# Shaping an antibody Fv against an addiction module antitoxin

The target is an addiction module antitoxin from Alphaproteobacteria: MAITLENYDSAEHFTDPAAQDELIRDAIEQGDAGYLAHAIGIVLRANGMTKAQSDTGMKRQALYRAFSQAGNPTLDTFLKALKSAGLEITIKHATAA

The starting Fv, with its heavy and light chains each numbered sequentially: VH: EVQLVQSGAEVKKPGSSVKVSCKASGGTFRNYAYSWVRQAPGQGLEWMGVIDPRVRAANYAQKFQGRVTITADESTSTAYMELSSLRSEDTAVYYCARSGTDNFISPIAAYWGQGTLVTVSS VL: NFMLTQPHSVSESPGKTVTISCTRSSGNIEGFLFQWYQQRPGSAPTTVIYDDEYRPSGVPDRFSGSIDSSSNSASLTISGLKTEDEADYYCQSEGDKLFGQVFGGGTKLTVL

Co-folded model of the target and the binder:
């Protein structure tokens, strides 16, 4: 079976805010905390890690560690990263069946 | 244990293409980034590109843009690198590398495959 | 685009200390992370330092990494040199593009 190549995006794709929103939504829908951390890491890298360091007060090593597949950021760290990325959280009740 | 096992050596003619495989074990395949690095005889390491299967993104060194394609197959836990329009100066050992999992930071090349010699000769 | 510049070769006697430099041509070095790889002849590279200063499990503590912002350089320091440390050493850092990576040209360490 041939391996197809058409499903891979350029990394520059994730500089688009709409693409960033789609990535975060997908990670949340899958319910995978590691994927969500990684997805936020992609957004921070796309926006610039120097900016993320300044906004969060965290060293680059700490940011990469927190926002990787194996990362488990504290809630405080998570909220700071979202603010740096220009993201906000909206919470609503799930629609009951 | 993390292992990266690459396909065997190849001899290719100029103008053809080569596709090298890198089968990964140890951990969940899509959770890591996979890089390709080559080394011509007597020369240093040269980064070719990387793939992140989780977010389905790839990036290539400008030198190889248009000639290299890096892909992955999660069902077989295998990364691939294809280099087209081969020339004699593409003779090199080609390495795959995986990001690490031993802390909260994953360097691009924490684990290395054994290398695959590709010889391009007329 | 940027380059990482290493000395072509360094040499030192067993038991002594050597430092291998890696200078970034542009951008403030503090904004980026550095890795160091060891490669013995005929072998794949192995990681001896990641994220500027950390050692993977199994790497002796006589290997250390550091950053000098005044010279815009990363350094690998090997103390208590042993003959088995004779190898090529490469620094590596991230580039401007997402996932972009650059290797230094490599340094041949000779232990006399």
């Amino acid at each position: 079976m041939a391996i197809t190549l058409e499903n891979y995006d350029s990394a520059e794709h994730f500089t688009d805010p709409a693409a960033q929103d789609e990535l975060i939504r997908d990670a949340i829908e899958q319910g995978d905390a590691g994927y969500l951390a990684h997805a936020i890491g992609i957004v921070l890298r796309a926006n610039g890690m120097t900016k993320a360091q300044s906004d969060t007060g965290m060293k680059r090593q700490a940011l990469y560690r927190a926002f990787s597949q194996a990362g488990n950021p504290t809630l405080d760290t998570f909220l700071k990263a979202l603010k740096s990325a220009g993201l906000e959280i909206t919470i609503k009740h799930a629609t009951a069946a | 244990e993390v292992q990266l096992v690459q396909s065997g050596a190849e001899v290719k003619k100029p103008g053809s293409s080569v596709k090298v495989s890198c089968k990964a074990s140890g951990g969940t395949f899509r959770n890591y980034a996979y890089s390709w690095v080559r080394q011509a005889p007597g020369q240093g390491l040269e980064w070719m590109g990387v793939i992140d299967p989780r977010v389905r993104a790839a990036n290539y060194a400008q030198k190889f843009q248009g000639r290299v394609t890096i892909t992955a197959d999660e069902s077989t836990s295998t990364a691939y690198m294809e280099l087209s329009s081969l020339r004699s100066e593409d003779t090199a050992v080609y390495y795959c590398a995986r990001s690490g999992t031993d802390n909260f930071i994953s360097p691009i090349a924490a684990y290395w495959g054994q290398g695959t010699l590709v010889t391009v000769s007329s | 685009n940027f380059m990482l510049t290493q000395p072509h070769s360094v040499s030192e006697s067993p038991g002594k200390t050597v430092t291998i430099s890696c200078t970034r041509s542009s951008g403030n070095i503090e904004g980026f992370l550095f890795q160091w790889y060891q490669q013995r002849p005929g072998s794949a590279p192995t990681t001896v330092i990641y994220d500027d200063e950390y050692r993977p499990s199994g790497v002796p503590d006589r290997f250390s990494g550091s950053i000098d912002s005044s010279s815009n350089s990363a350094s690998l320091t090997i103390s208590g040199l042993k003959t088995e440390d004779e190898a090529d050493y490469y620094c590596q850092s991230e580039g401007d593009k997402l996932f972009g990576q650059v290797f230094g040209g490599g340094t041949k360490l000779t232990v006399l």

All structures here are computed, so read every effect on binding as a prediction, not a measurement.

## Heavy CDR3 and light CDR1

Is swapping heavy Phe104 to Glu and heavy Ile105 to Gln a neutral change for binding? No, it is predicted to be very detrimental. Ile105 rests against target Tyr64, while Phe104 has no stable contact. The variant cannot be placed reliably, so its contacts are unknown, but this loop may need hydrophobic side chains. The starting design stays.

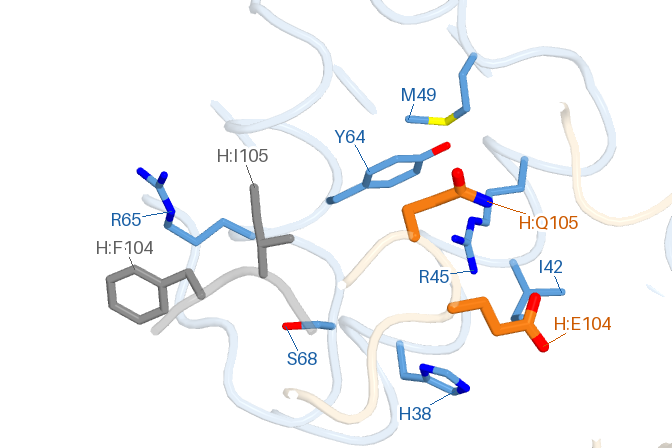
Heavy Phe104 to Glu and Ile105 to Gln laid onto the earlier pose, with old side chains gray, new ones orange and target residues, including Ile42 and Tyr64, blue. Only one of the repeated predictions is pictured each time, with dashes for its possible hydrogen bonds; the text goes by what most predictions agree on, which may be fewer bonds.

Do light Glu30 to Gly and light Phe32 to Gly leave binding increased, decreased or unchanged? Predicted binding is increased. Glu30 has no lasting contact and Phe32 only grazes target Arg60. Both glycines brush that arginine, and heavy Ser106 gains contact with target Tyr64. Shedding large, little-used side chains may help the loops settle. This becomes the best design so far.

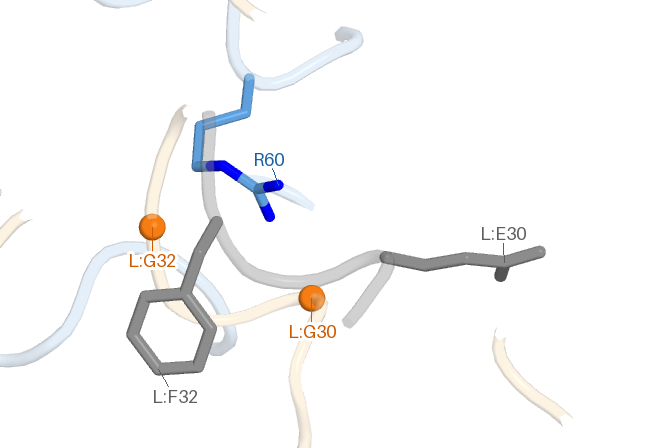
Light Glu30 to Gly and Phe32 to Gly beside target Arg60.

## Heavy CDR2 and the light-chain contacts

Will heavy Ile51 to Leu, heavy Ala57 to His and light Asp51 to Pro let the binder engage more strongly? No, less strongly in the model, and the swaps are dropped. Leu51 keeps the contact with target Tyr8, and His57 adds target Ser10 and Ala11 to alanine's contact with Phe14. However, Pro51 merely skims target Arg65, and the backbone hydrogen bond between light Asp51 and target Gln61 disappears. Heavy Ala58 also loses its backbone bond to target Ala11, and heavy Ser106 leaves target Tyr64. These losses plausibly outweigh the added packing.

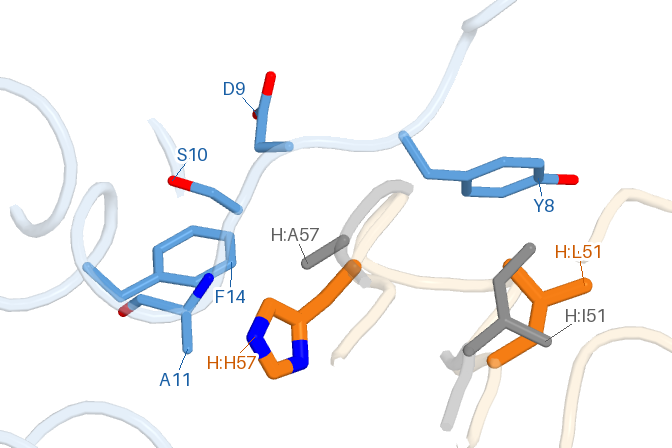
Heavy Ala57 to His and Ile51 to Leu with target Tyr8, Ser10, Ala11 and Phe14.

Is a variant with heavy Val55 to Ile and light Phe34 to Tyr worth making for tighter binding? Probably not, since predicted binding is about unchanged. Isoleucine meets the same hydrophobic patch as valine, target Phe14, Leu23 and Ile42, so its extra carbon finds no new partner. Neither ring at light 34 engages the target consistently. Neither swap is kept.

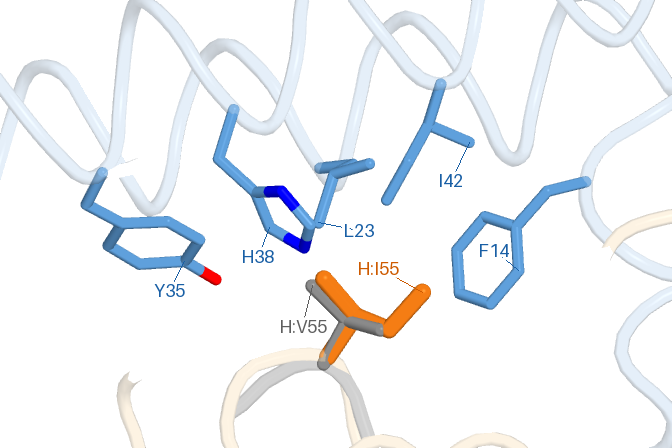
Heavy Val55 to Ile among target Phe14, Leu23 and Ile42.

What consequence do heavy Ser106 to Arg, light Leu33 to Phe and light Tyr54 to Trp have for binding? It is expected to weaken, so all three are discarded. Arg106 still meets target Tyr64, Phe33 still lies against target Arg60, Gln61 and Tyr64, and Trp54 makes fuller contact with Gln61. Yet light Glu94 loses its hydrogen bond and packing with Tyr64, and light Asp51 its backbone bond with Gln61. The larger side chains may crowd out these polar contacts.

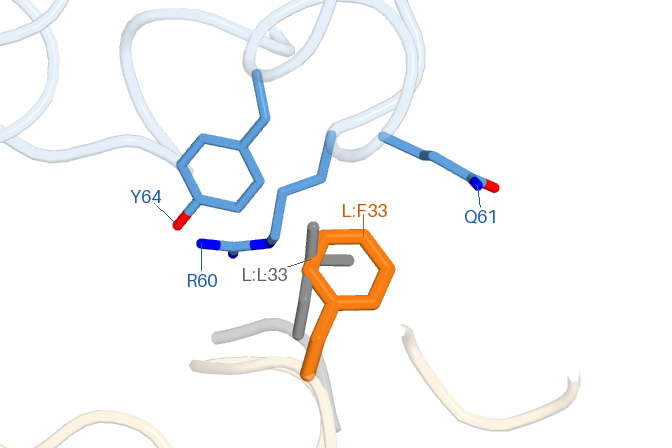
Light Leu33 to Phe with target Arg60, Gln61 and Tyr64.

How do heavy Phe104 to Trp and light Leu98 to Gln alter the interaction? The modelled interaction is diminished, and the best design so far stands. Trp104, like the phenylalanine here, finds no regular partner. Leu98 lies against target Arg45 and Ala46, whereas Gln98 meets target Glu12. Heavy Ile105 and light Tyr54 pick up target Arg65, but heavy Ser106 loses target Tyr64. Giving up leucine's nonpolar packing could be the cost, though this step cannot separate the swaps.

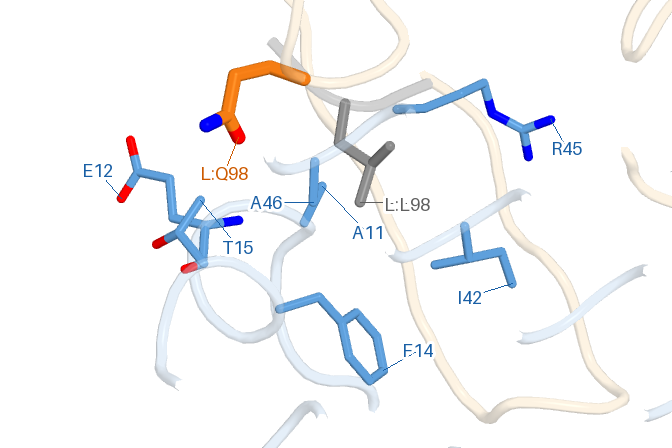
Light Leu98 to Gln near target Glu12, Arg45 and Ala46.

## Around the arginines of heavy CDR2

Are heavy Arg54 to Tyr and heavy Pro107 to Gly neutral for binding? Yes, together they are predicted to be about neutral, and they are not carried forward. Arg54 forms a salt bridge with target Asp32 and leans on target Tyr35. Tyrosine hydrogen-bonds to Asp32 and the Tyr35 backbone, and touches target Gly34, Tyr35, His38 and Gln69. That broader contact may offset losing the salt bridge and heavy Val55's contact with target Phe14. Position 107 has no persistent contact either way.

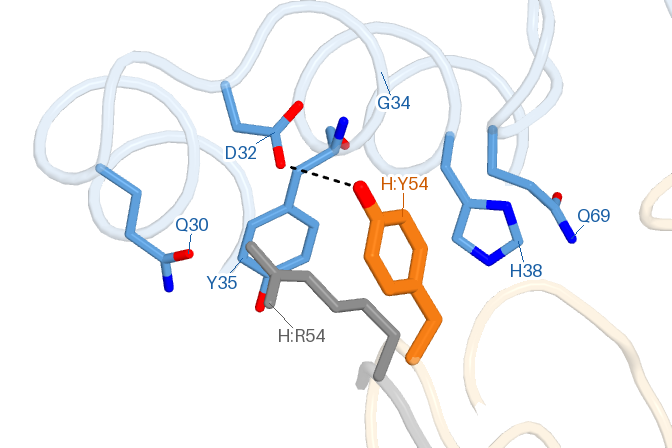
Heavy Arg54 to Tyr with target Asp32, Tyr35, His38 and Gln69.

Does binding rise, fall or hold with heavy Arg56 to Asp and light Gly31 to Ala? It is predicted to fall sharply, and both swaps are dropped. Arg56 lies against target Tyr8 and pairs backbones with target Asp9, while Gly31 grazes target Arg60. The variant has no dependable pose. A short, negative side chain may suit the neighbourhood of target Glu6 and Asp9 poorly, although the alanine could contribute.

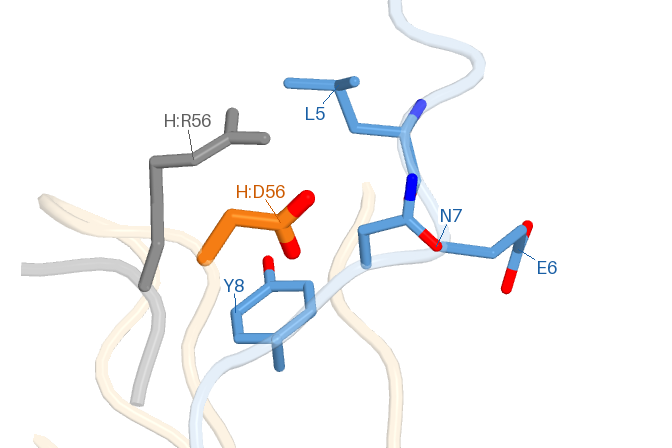
Heavy Arg56 to Asp laid onto the earlier pose, beside target Glu6, Asn7 and Tyr8.

Will heavy Arg56 to Trp and heavy Ala57 to Arg make the binder engage more strongly? No, far less strongly by prediction, so neither is kept. The old residues contact target Tyr8, Asp9 and Phe14, but the variant's placement is too uncertain to read. Added bulk may disrupt the close backbone pairing, and an arginine one position along does not appear to compensate.

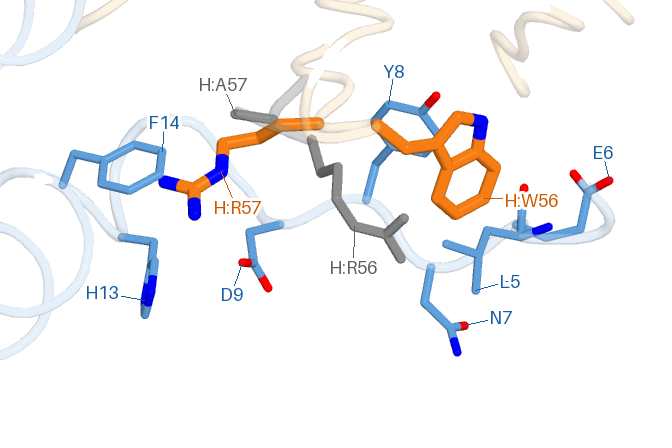
Heavy Arg56 to Trp and Ala57 to Arg laid onto the earlier pose, with target Tyr8, Asp9 and Phe14.

## Heavy CDR1 and CDR3

Is a variant with heavy Asn31 to Lys and heavy Asp102 to Ser worth synthesizing? Likely yes, as it is predicted to bind more tightly. Lys31 touches target Gln69 more lightly than asparagine does, and position 102 trades a faint contact with target Ala70 for one with Ser68. The gains lie nearby, where heavy Arg30 makes a backbone hydrogen bond with Gln69 and heavy Arg54 settles against it. The benefit therefore seems indirect. Both swaps join the best design so far.

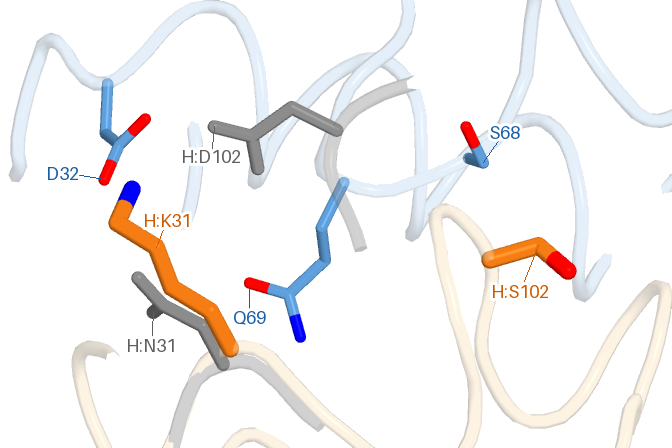
Heavy Asn31 to Lys and Asp102 to Ser near target Asp32, Ser68 and Gln69, with the old binder laid onto the new pose.

What do heavy Ile105 to Leu and heavy Pro107 to Gly do to binding? Computed binding becomes stronger, and both are carried forward. Ile105 by now sits against target Gly41 and Ile42, while Leu105 meets His38 and Ile42. Position 107 still has no stable contact. Leucine's different branching may fit this helix better, and glycine may free the loop, but neither swap is tested alone.

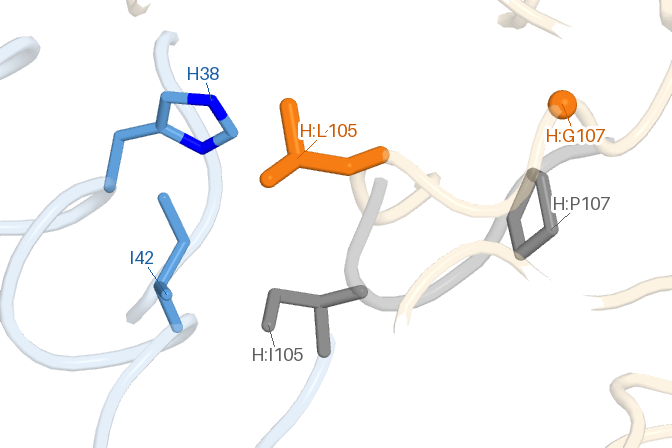
Heavy Ile105 to Leu and Pro107 to Gly near target His38 and Ile42, with the old binder laid onto the new pose.

## The loops facing target Arg60, Asp32 and Tyr8

How do light Gly30 to Glu and light Gly32 to Phe change the interaction? The predicted interaction is diminished, so the glycines stay. Position 30 keeps a backbone hydrogen bond with target Arg60, and Phe32 turns a faint touch into another, while light Gly31 loses its own. Light Asp52 gains a salt bridge to Arg60, and light Tyr54 reaches target Arg65. These contacts do not explain the decline, but it agrees with the second step, which this one reverses.

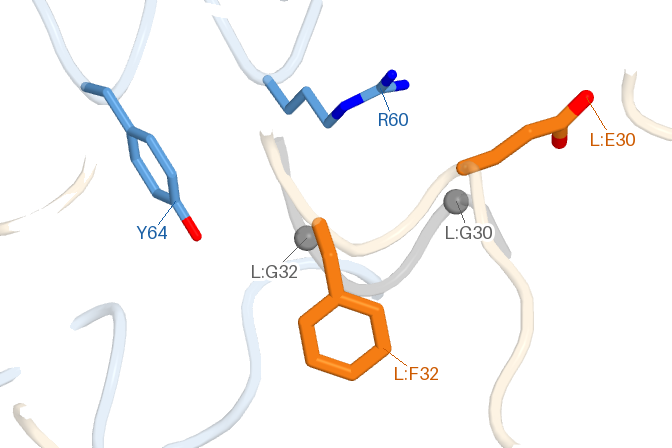
Light Gly30 to Glu and Gly32 to Phe with target Arg60 and Tyr64.

Is heavy Arg54 to Tyr with heavy Arg56 to Glu a neutral change? No, it is predicted to be severely detrimental and is discarded. Tyr54 adds contact with target His38 and a bond to the Tyr35 backbone, but lacks arginine's salt bridge to target Asp32 and hydrogen bond to Gln69. Glu56 retains target Tyr8 and Asp9 but loses Asn7. Elsewhere, heavy Arg30 and light Gly31 lose backbone bonds and heavy Val55 leaves target Phe14, despite light-chain gains at target Arg60 and Glu12. Because Tyr54 is tolerated in an earlier step, suspicion falls on placing Glu56 beside an acidic stretch.

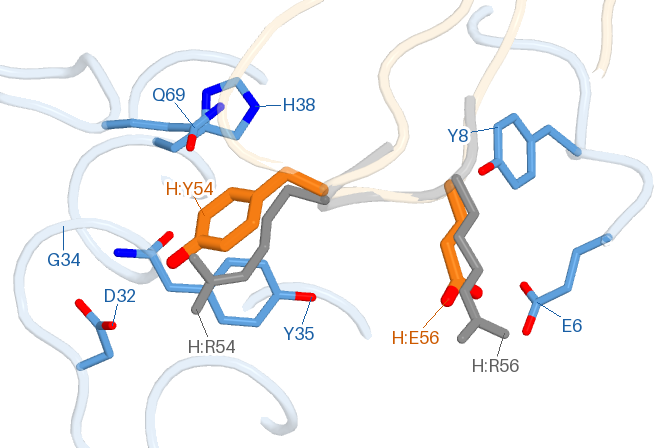
Heavy Arg54 to Tyr and Arg56 to Glu with target Glu6, Tyr8, Asp32 and Tyr35.

Is binding increased, decreased or unchanged by heavy Thr101 to Glu, heavy Ala109 to Leu and light Gly31 to Asp? It is increased in the model, and all three are kept. Asp31 preserves glycine's backbone bond with target Arg60 and adds a hydrogen bond to target Thr50, and its charge may also suit the arginine. Glu101, like threonine, only skims the target's Ser68 to Ala70 loop, and position 109 has no settled contact before or after. Light Lys97 and Leu98 now engage target Glu12, and heavy Ala57 replaces heavy Asn59 against target Ala11. Asp31 offers the most direct explanation, but the credit belongs to the set.

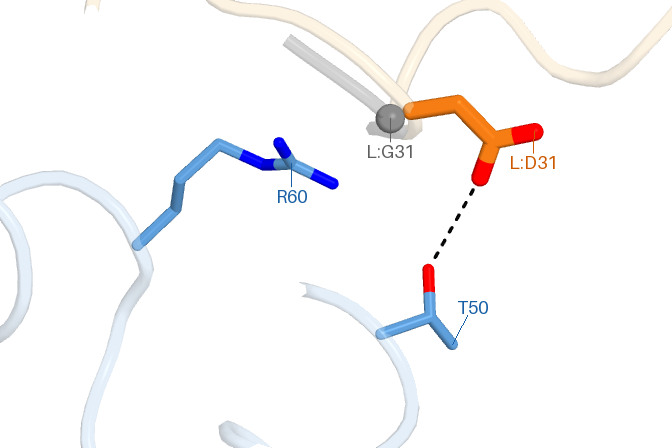
Light Gly31 to Asp with target Thr50 and Arg60.

Will heavy Arg54 to Phe and light Lys97 to Trp give a stronger hold on the target? No, a weaker one is expected, and both are dropped. Phe54 covers target Gly34, Tyr35, His38 and Gln69, but its ring cannot replace arginine's polar bonds to Asp32 and Gln69. Trp97 trades contact with target Glu12 for a backbone bond with target Arg45. Heavy Lys31, Val55 and Ala57 also lose packing. Leaving Asp32 without its partner may be part of the cost.

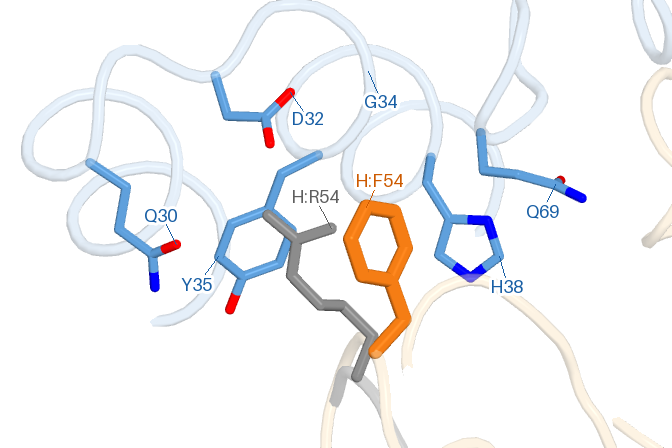
Heavy Arg54 to Phe with target Asp32, Tyr35, His38 and Gln69.

Would heavy Arg56 to Gly, light Gly30 to Leu and light Gly32 to Lys be worth making for tighter binding? No, the variant is predicted to bind far worse and is set aside. Gly56 keeps the backbone pairing with target Asp9 but has no side chain to lay against target Tyr8. Leu30 turns a slight touch on target Arg60 into a backbone bond, while Lys32, like glycine, only brushes it. Light Glu94 loses its salt bridge to Arg60, and light Leu98 leaves target Phe14. Uncovering Tyr8 and adding positive charge near Arg60 may both hurt.

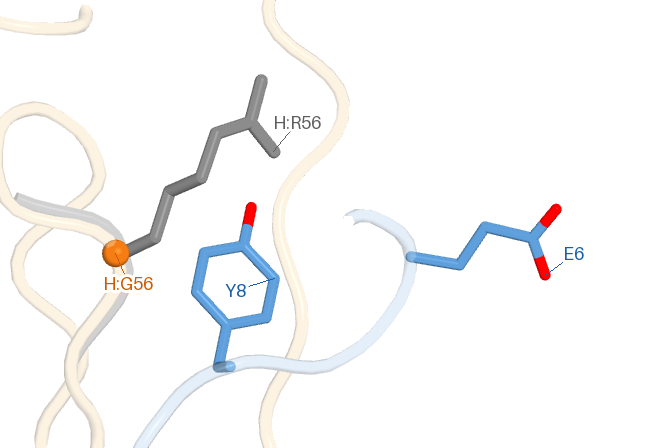
Heavy Arg56 to Gly beside target Glu6 and Tyr8.

## The whole interface

The best design overall comes from the fourteenth step and is predicted to bind far better than the start. It carries heavy Lys31, Glu101, Ser102, Leu105, Gly107 and Leu109, with light Gly30, Asp31 and Gly32.

Its sequence is: VH: EVQLVQSGAEVKKPGSSVKVSCKASGGTFRKYAYSWVRQAPGQGLEWMGVIDPRVRAANYAQKFQGRVTITADESTSTAYMELSSLRSEDTAVYYCARSGESNFLSGILAYWGQGTLVTVSS VL: NFMLTQPHSVSESPGKTVTISCTRSSGNIGDGLFQWYQQRPGSAPTTVIYDDEYRPSGVPDRFSGSIDSSSNSASLTISGLKTEDEADYYCQSEGDKLFGQVFGGGTKLTVL

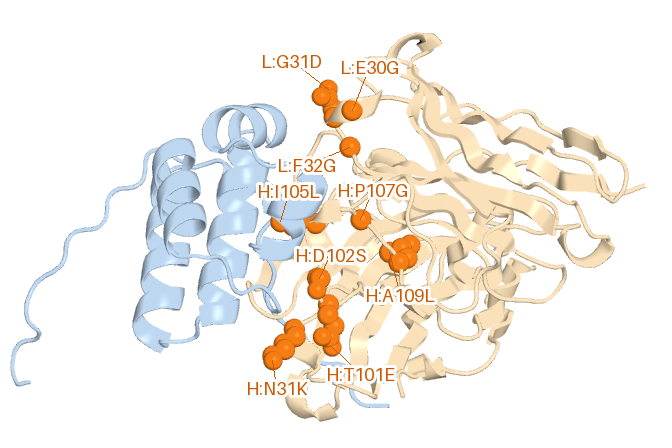
The final complex, with the target pale blue, the binder pale orange and side chains that differ from the start as orange spheres.

In heavy CDR2, the predictions favor Arg56 against target Tyr8, with heavy 56 and 58 pairing backbones with the target at Asp9 and Ala11. Every variant lacking Arg56 fares far worse, though each carries other swaps too. They also favor a small residue at heavy 57, valine or isoleucine at heavy 55 for the hydrophobic patch, and a side chain at heavy 54 that bonds to target Asp32. In heavy CDR3, they favor hydrophobic Phe104 and Leu105 against the target helix bearing His38 and Ile42.

On the light chain, the predictions favor glycines at 30 and 32, acidic Asp31 and Glu94 around target Arg60, and leucines at 33 and 98 for packing. They argue against acid at heavy 56, polar replacements at heavy 104 and 105 together, and added bulk at heavy 57 or around target Tyr64, where larger side chains come with lost hydrogen bonds.